An arginine on a helix of the target, an HTH hxlR-type domain-containing protein from Actinomycetes, reaches both chains of an antibody Fv. It sits between a leucine-rich patch and a stretch of mixed charges.

Target sequence: MAAIALTDLPGRPCPIAAALEVVGERWALLVVREITLGATRFTDIVRGTGAPRDRIAARLKTLEAEGIVMRVPRTPHRDEYALTDAGRALRPVLAALLAWGAQHAVASDEAVPPHDHDRTTEESR

Starting Fv: VH: QVQLVQSGAEVKKPGSSVKVSCKASGYTFSNSAISWVRQAPGQGLEWMGRIIPYLGETNYAQKFQGRVTITADKSTSTAYMELSSLRSEDTAVYYCARPIEPFSFPGGMDYWGQGTTVTVSS VL: QSVLTQPPSASGTPGQRVTISCSGSSSLGPDNEVNWYQQLPGTAPKLLIYDNNKRPRGVPDRFSGSKSGTSASLAISGLQSEDEADYYCAAVNQSSKSLVFGGGIKLTVL

Predicted complex (target, then binder):
Amino acid sequence: MAAIALTDLPGRPCPIAAALEVVGERWALLVVREITLGATRFTDIVRGTGAPRDRIAARLKTLEAEGIVMRVPRTPHRDEYALTDAGRALRPVLAALLAWGAQHAVASDEAVPPHDHDRTTEESR
Amino acid sequence: QVQLVQSGAEVKKPGSSVKVSCKASGYTFSNSAISWVRQAPGQGLEWMGRIIPYLGETNYAQKFQGRVTITADKSTSTAYMELSSLRSEDTAVYYCARPIEPFSFPGGMDYWGQGTTVTVSS
Amino acid sequence: QSVLTQPPSASGTPGQRVTISCSGSSSLGPDNEVNWYQQLPGTAPKLLIYDNNKRPRGVPDRFSGSKSGTSASLAISGLQSEDEADYYCAAVNQSSKSLVFGGGIKLTVL
């Protein structure tokens, strides 16, 4: 994982800002969520996130280059996505986002709706 | 403090079912998985499966697929494990447990219930 | 066949270092997390190590874990008589979201 010099960050030099350079783009943490939930293939991740394919491809490339995601050989014909040690260290972040989102971002007492993997959202969201 | 309190001991006949409860307190129940692990007398630990209460998602060990059902009631912060078609080899202590990391499915389990003894005999 | 193999027993003397092993070519790979548990008779297991080498708060640093290739190890330094217990490794598979325990190893402190 490439280190970010805090003095190279805009504004306050902060490890939160450094973390967001890695996982702060749209879809990045949702890619991690899908792998945590058992997605192993690019198409599974696209389906689970509902994101455009080119956005997921870019996020996976970045997450792999930053040492968050790795490819693991499963058969002679193909690799599967998995989280590295650094990727698994994002679990408490996902849990905090889940708790915060359930309390403050969705309507009260709603169940988490099932995702619809026939839908793809635009990057602007 | 985190607590997992299980229902009491049960004596069952072969062919019947058992449903063990696990009431959680001291943390946000919906944000963490609950696993079920059993241990037959003099034997090792055996993971049966887990549920993620917020998502309702379950995963079962292949050995128990088709016989085990794990559920959760978020309103009472209680998880349940039901094992059907009981046999004498299902005699064991059944534990519920929670992972140390809140978004780990399953992970290392740092909080365990007290165990529920289930005895299957004719 | 068990997918995680542990020797049935190990022993050591007080003050020494002992290493407890766990192996399994299909259960231990780069995407598997290893946990270690201590179990005293009549009690629920206690988590000693998670995610290969991390210690929960309250677990002494004389317990350490490592994973290399298809093997994992729990090292106990400064062995104490109260360390006599059963020890289990467990492997977490990220993609199948499953866990398997090794058969357990009885550690005797002489």

Every complex here is a predicted structure, and every effect on binding is computed from it rather than measured. Binder residues carry H: or L: for the heavy or light chain, target residues have no prefix, and numbering runs sequentially along each chain. The arginine is R91.

Variant 1 combines H:L55T and L:D51M. In the starting design H:L55, in CDR-H2, rests against L37, while L:D51, in CDR-L2, forms a salt bridge with R88 near the like charge of D85. Predicted binding is weaker, and the start remains the current lead. No reliable pose emerges. Giving up a hydrophobic contact or a charge pair could be responsible, but the swaps cannot be separated.

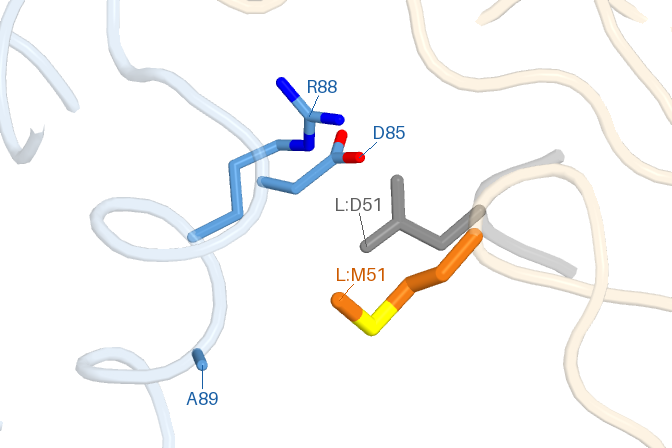
L:D51M laid onto the earlier pose beside D85, R88 and A89, with the old side chain gray, the new one orange and target residues blue. Dashes in these pictures mark polar contacts in a single prediction; a bond that most other predictions lack is treated as absent in the text.

Variant 2 is H:Y54I, at a CDR-H2 tyrosine lying against L98 and V112. The modelled interface improves, making this the current lead. Isoleucine keeps L98 but not V112, and L:E33 stops packing against R88. A compact aliphatic group may suit L98 better, though the contacts alone do not explain the gain.

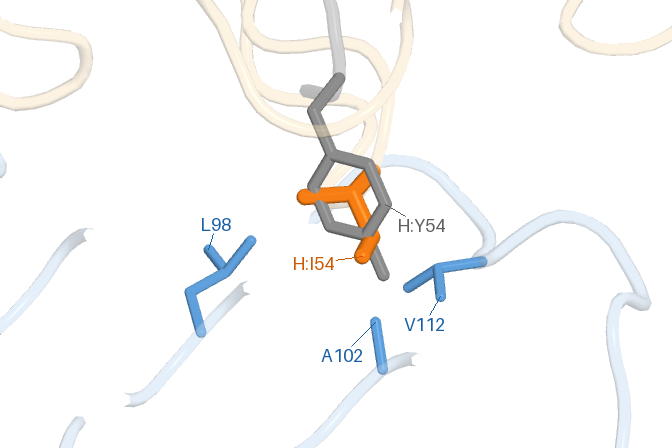
H:Y54I with L98, A102 and V112.

Variant 3, H:F103Y, adds a hydroxyl to the CDR-H3 ring that sits among T36, L94 and L98. Predicted affinity is lower, so phenylalanine stays. The complex cannot be placed with confidence. This largely nonpolar patch probably has little room for a hydroxyl, or no partner to repay its loss of water.

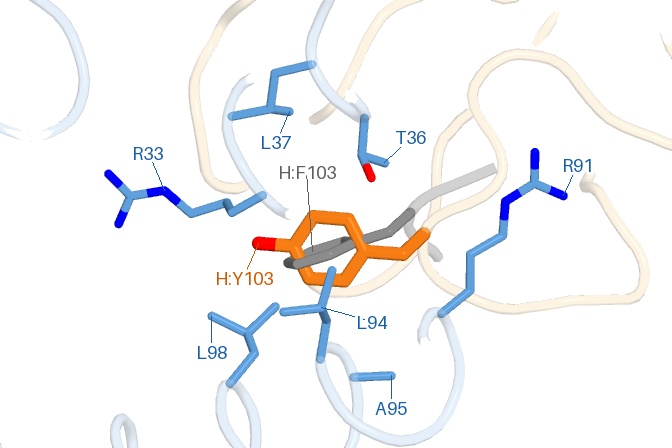
H:F103Y among T36, L37, R91, L94, A95 and L98.

Variant 4 makes the swap L:E33Y in CDR-L1, where the glutamate pairs with R91. Predicted binding is about the same, and the swap is set aside. In a shifted pose, tyrosine hydrogen-bonds to D85 and leans on R88, while L:P30 meets M70. These contacts seem to roughly offset the lost salt bridge.

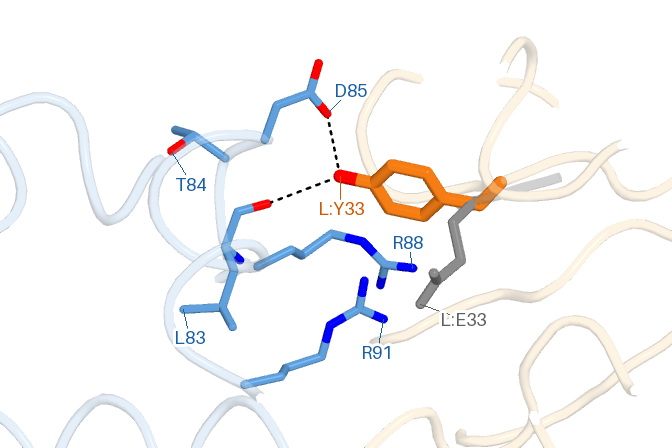
L:E33Y near L83, T84, D85, R88 and R91.

Variant 5, H:L55H, replaces the leucine that touches L37. There is little change in predicted affinity, and the current lead stands. Histidine finds no lasting target contact, and the Fv adopts a different pose. That rearrangement may mask the loss of the leucine, so the two side chains need not be equivalent.

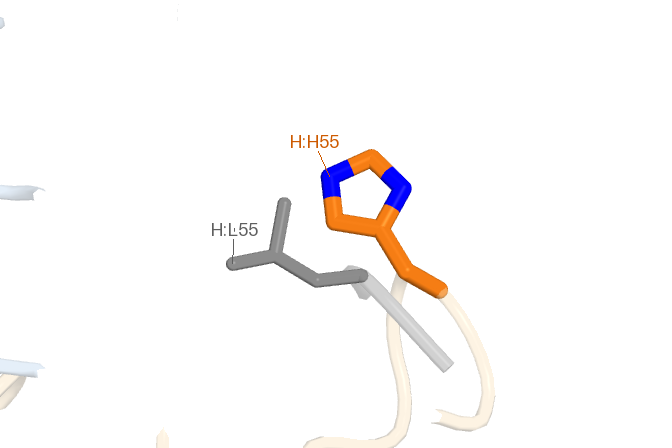
H:L55H with the old binder laid onto the new pose and no target residue near enough to draw.

Variant 6 pairs H:F103N with L:P30G. The phenylalanine contacts T36, L94 and L98, and the CDR-L1 proline contacts V72. A large predicted loss follows, and neither swap is kept. There is no trustworthy pose to inspect. Asparagine offers far less nonpolar surface than a ring, and glycine may loosen a loop that proline restrains; either or both could matter.

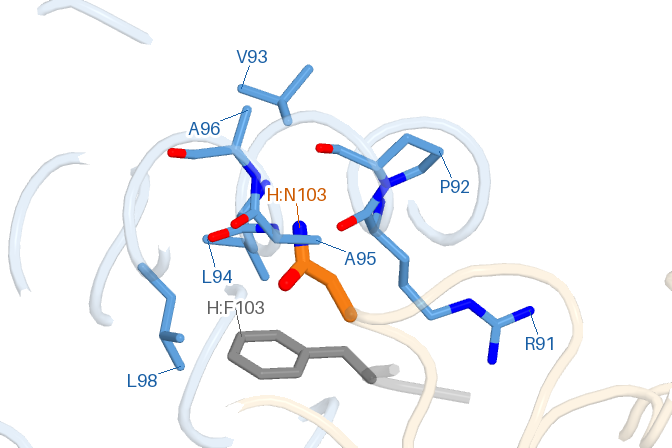
H:F103N laid onto the earlier pose, alongside R91, L94, A95 and L98.

Variant 7 brings together H:N31V and L:D51W. H:N31, in CDR-H1, touches L98, and L:D51 lies against R88, forming salt bridges with it and R91. The modelled interface deteriorates, leaving the current lead in place. Valine still touches L98, while tryptophan hydrogen-bonds to D85 and packs against R88. As the pose shifts, H:F103 gains a backbone hydrogen bond with R91, but H:I54 leaves L98, L:D31 leaves V72, and H:E101 loses its salt bridge to R91. Lost charge pairing is a plausible cause, although neither swap is tested alone.

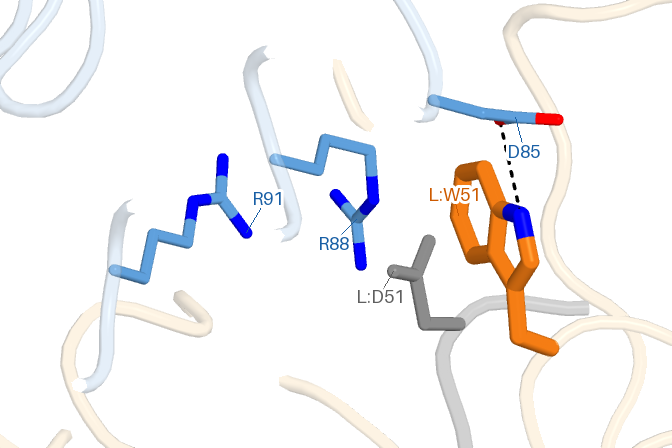
L:D51W with D85, R88 and R91.

Variant 8 is L:N52R, at a CDR-L2 asparagine that only grazes D85 and R88. Predicted binding weakens, and asparagine is retained. The arginine forms a salt bridge with D85 but also approaches the positive R88. The shifted pose adds a backbone hydrogen bond between H:F103 and R91 and brings L:D51 near the negative D85. Repulsion probably outweighs the new attractions.

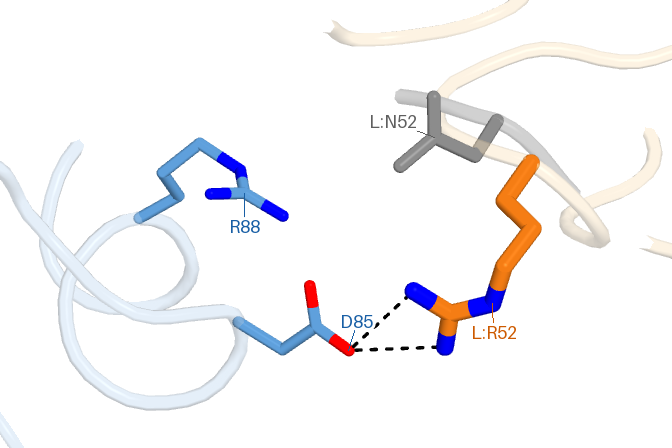
L:N52R beside D85 and R88.

Variant 9, H:E57I, changes a CDR-H2 glutamate in marginal contact with the target's H115 and H117. Predicted affinity is higher, and this becomes the current lead. Isoleucine settles against L37. With a shift in pose, H:F105 makes a backbone-to-backbone hydrogen bond with T36 and L:E33 packs against R88 again, while L:K97 leaves G38. The likely benefit is that a little-used charge gives way to hydrophobic cover for L37.

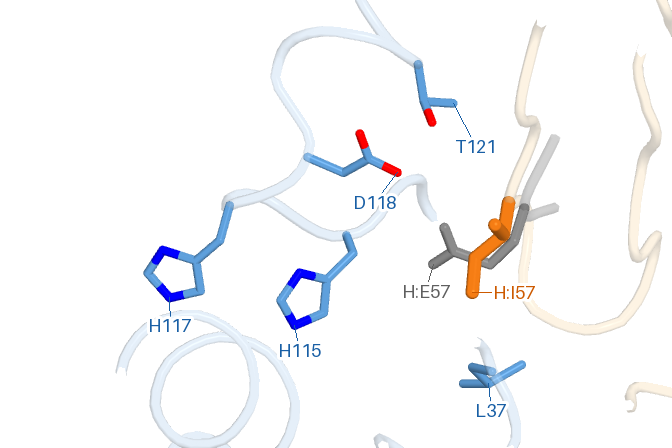
H:E57I with the target's L37, H115, H117, D118 and T121.

Variant 10 is H:F103H, at a ring that now contacts L37 as well as T36, L94 and L98. Predicted binding is much weaker, so the swap is dropped. No dependable pose is found. Histidine is aromatic but smaller and more polar, which suggests that the patch needs hydrophobic bulk as well as a flat ring.

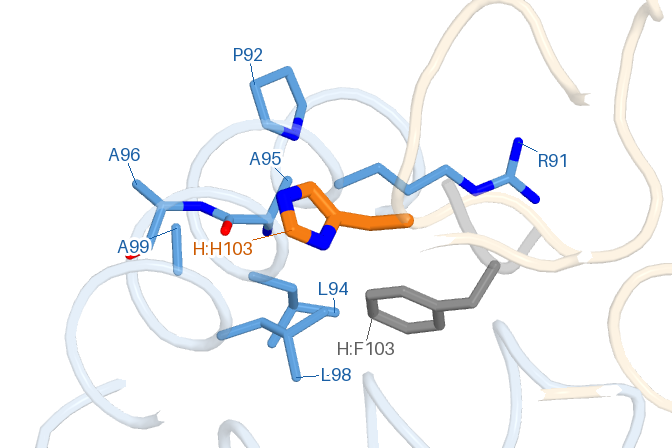
H:F103H laid onto the earlier pose, near R91, L94, A95, L98 and A99.

Variant 11 combines L:D31G and L:E33Y in CDR-L1. The aspartate touches V72 and pairs with R74; the glutamate touches R88 and pairs with R91. The result is a predicted gain, and both swaps enter the current lead. Glycine only skims M70, V72 and A82. Tyrosine lies against R88 and hydrogen-bonds to the backbone of L83 and D85 and to the D85 side chain. Elsewhere, H:S104 trades packing for a hydrogen bond with R91, H:F105 reaches G38, and L:D51 gains a salt bridge to R91 while losing its packing against R88. Since L:E33Y alone is neutral in an earlier background, glycine may give the tyrosine room to settle, but the credit belongs to the pair.

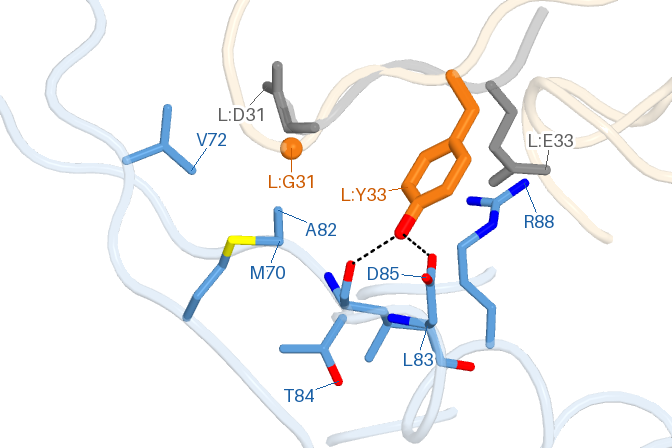
L:E33Y and L:D31G with M70, V72, A82, L83, D85 and R88.

Variant 12, L:Y33W, enlarges the ring that bonds to L83 and D85 and rests on R88. Predicted affinity is essentially unchanged, and tyrosine stays. Tryptophan lacks those hydrogen bonds but packs against T84 and R88. Its broader surface apparently compensates.

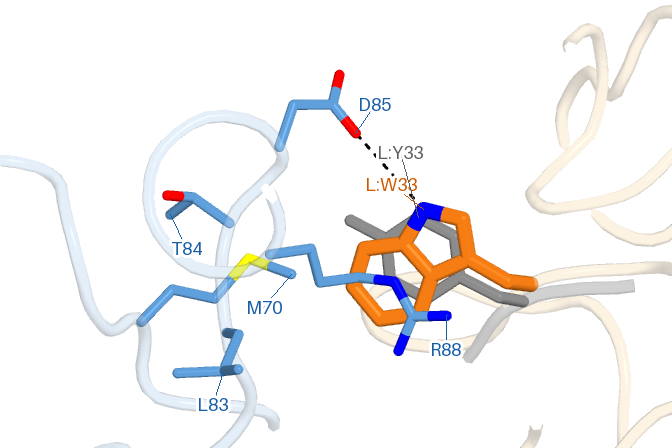
L:Y33W near M70, L83, T84, D85 and R88.

Variant 13, H:L55V, shortens the side chain resting on L37. The modelled interface deteriorates sharply, and leucine is kept. Valine loses L37 and merely brushes the target's H117. In the shifted pose H:F103 gains A95, but H:E101 leaves R91, and the hydrogen bonds from H:F105 to T36 and from L:K97 to T40 disappear. A short, beta-branched residue may fit poorly here, which would also agree with the threonine in variant 1 and the tolerance for histidine.

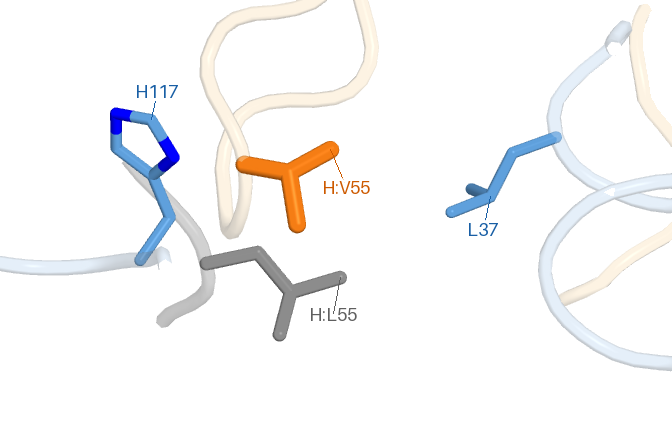
H:L55V with the target's L37 and H117.

Variant 14 makes H:F103N on its own, removing the ring from T36, L37, L94 and L98. Predicted affinity is far lower, and the current lead holds. Asparagine contacts only A95. The pose shifts, bringing H:F105 onto L37, L:P30 onto V72 and L:K97 onto G38, but breaking hydrogen bonds from H:R50 to the L37 backbone, H:S104 to R91 and H:F105 to T36. The phenyl ring seems both to fill the patch and to position the surrounding loops.

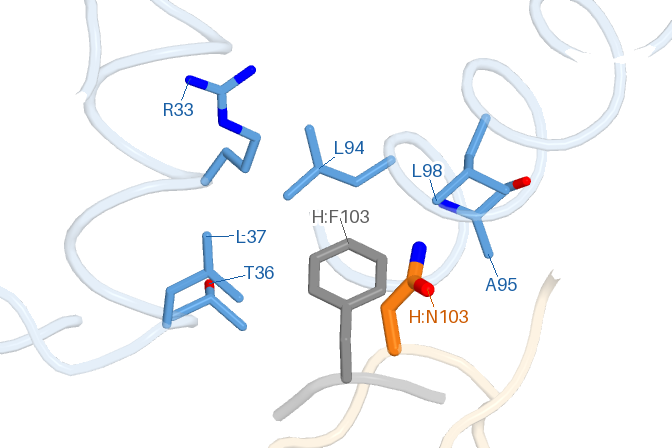
H:F103N among R33, T36, L37, L94, A95 and L98.

Variant 15, L:G31Q, adds a side chain where glycine scarcely reaches M70, V72 and A82. This brings a predicted loss, so glycine remains. Glutamine packs against V72 and A82, but the pose shifts, L:Q94 leaves R74, and L:K97 loses its salt bridge with E80. The extra bulk may push CDR-L3 away from its partners.

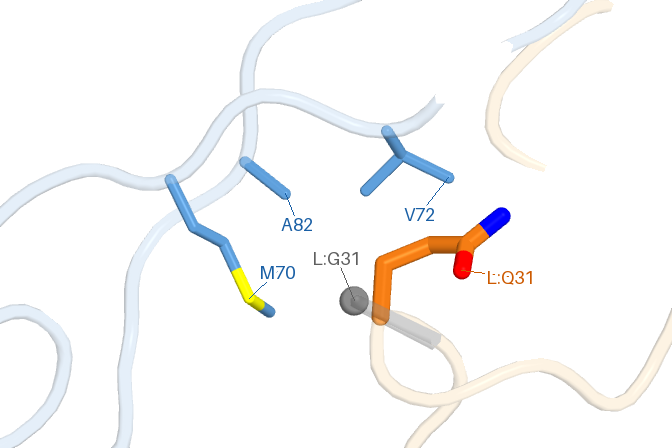
L:G31Q beside M70, V72 and A82.

The best design of the series is variant 11, which carries H:Y54I, H:E57I, L:D31G and L:E33Y. Its predicted binding is much stronger than that of the start, and its interface is modelled with moderate confidence.

Final Fv: VH: QVQLVQSGAEVKKPGSSVKVSCKASGYTFSNSAISWVRQAPGQGLEWMGRIIPILGITNYAQKFQGRVTITADKSTSTAYMELSSLRSEDTAVYYCARPIEPFSFPGGMDYWGQGTTVTVSS VL: QSVLTQPPSASGTPGQRVTISCSGSSSLGPGNYVNWYQQLPGTAPKLLIYDNNKRPRGVPDRFSGSKSGTSASLAISGLQSEDEADYYCAAVNQSSKSLVFGGGIKLTVL

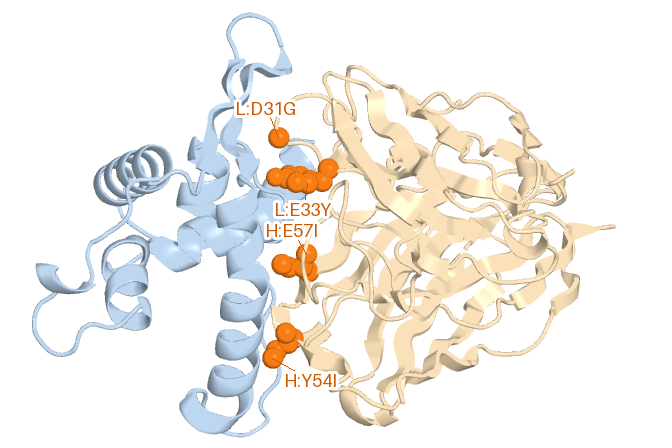
The whole final complex, with the target pale blue, the binder pale orange and the side chains that differ from the start as orange spheres.

Against this target, the predictions favor a hydrophobic heavy-chain core built around H:F103, set among T36, L37, L94 and L98. Around it they favor aliphatic side chains in CDR-H2: H:I54 against L98, and H:L55 and H:I57 against L37. Hydrogen bonds from H:R50, H:S104 and the H:F105 backbone accompany this packing. On the light chain they favor the acidic L:D51 facing R88 and R91, and the tiny L:G31 together with an aromatic residue, L:Y33 or L:W33, against R88.

The predictions argue against a more polar or smaller replacement for H:F103, a short beta-branched one for H:L55, a long side chain in place of L:G31, and a positive charge in place of L:N52, beside R88. Exchanging L:D51 for a hydrophobic residue also looks unfavorable, though that evidence comes only from paired swaps.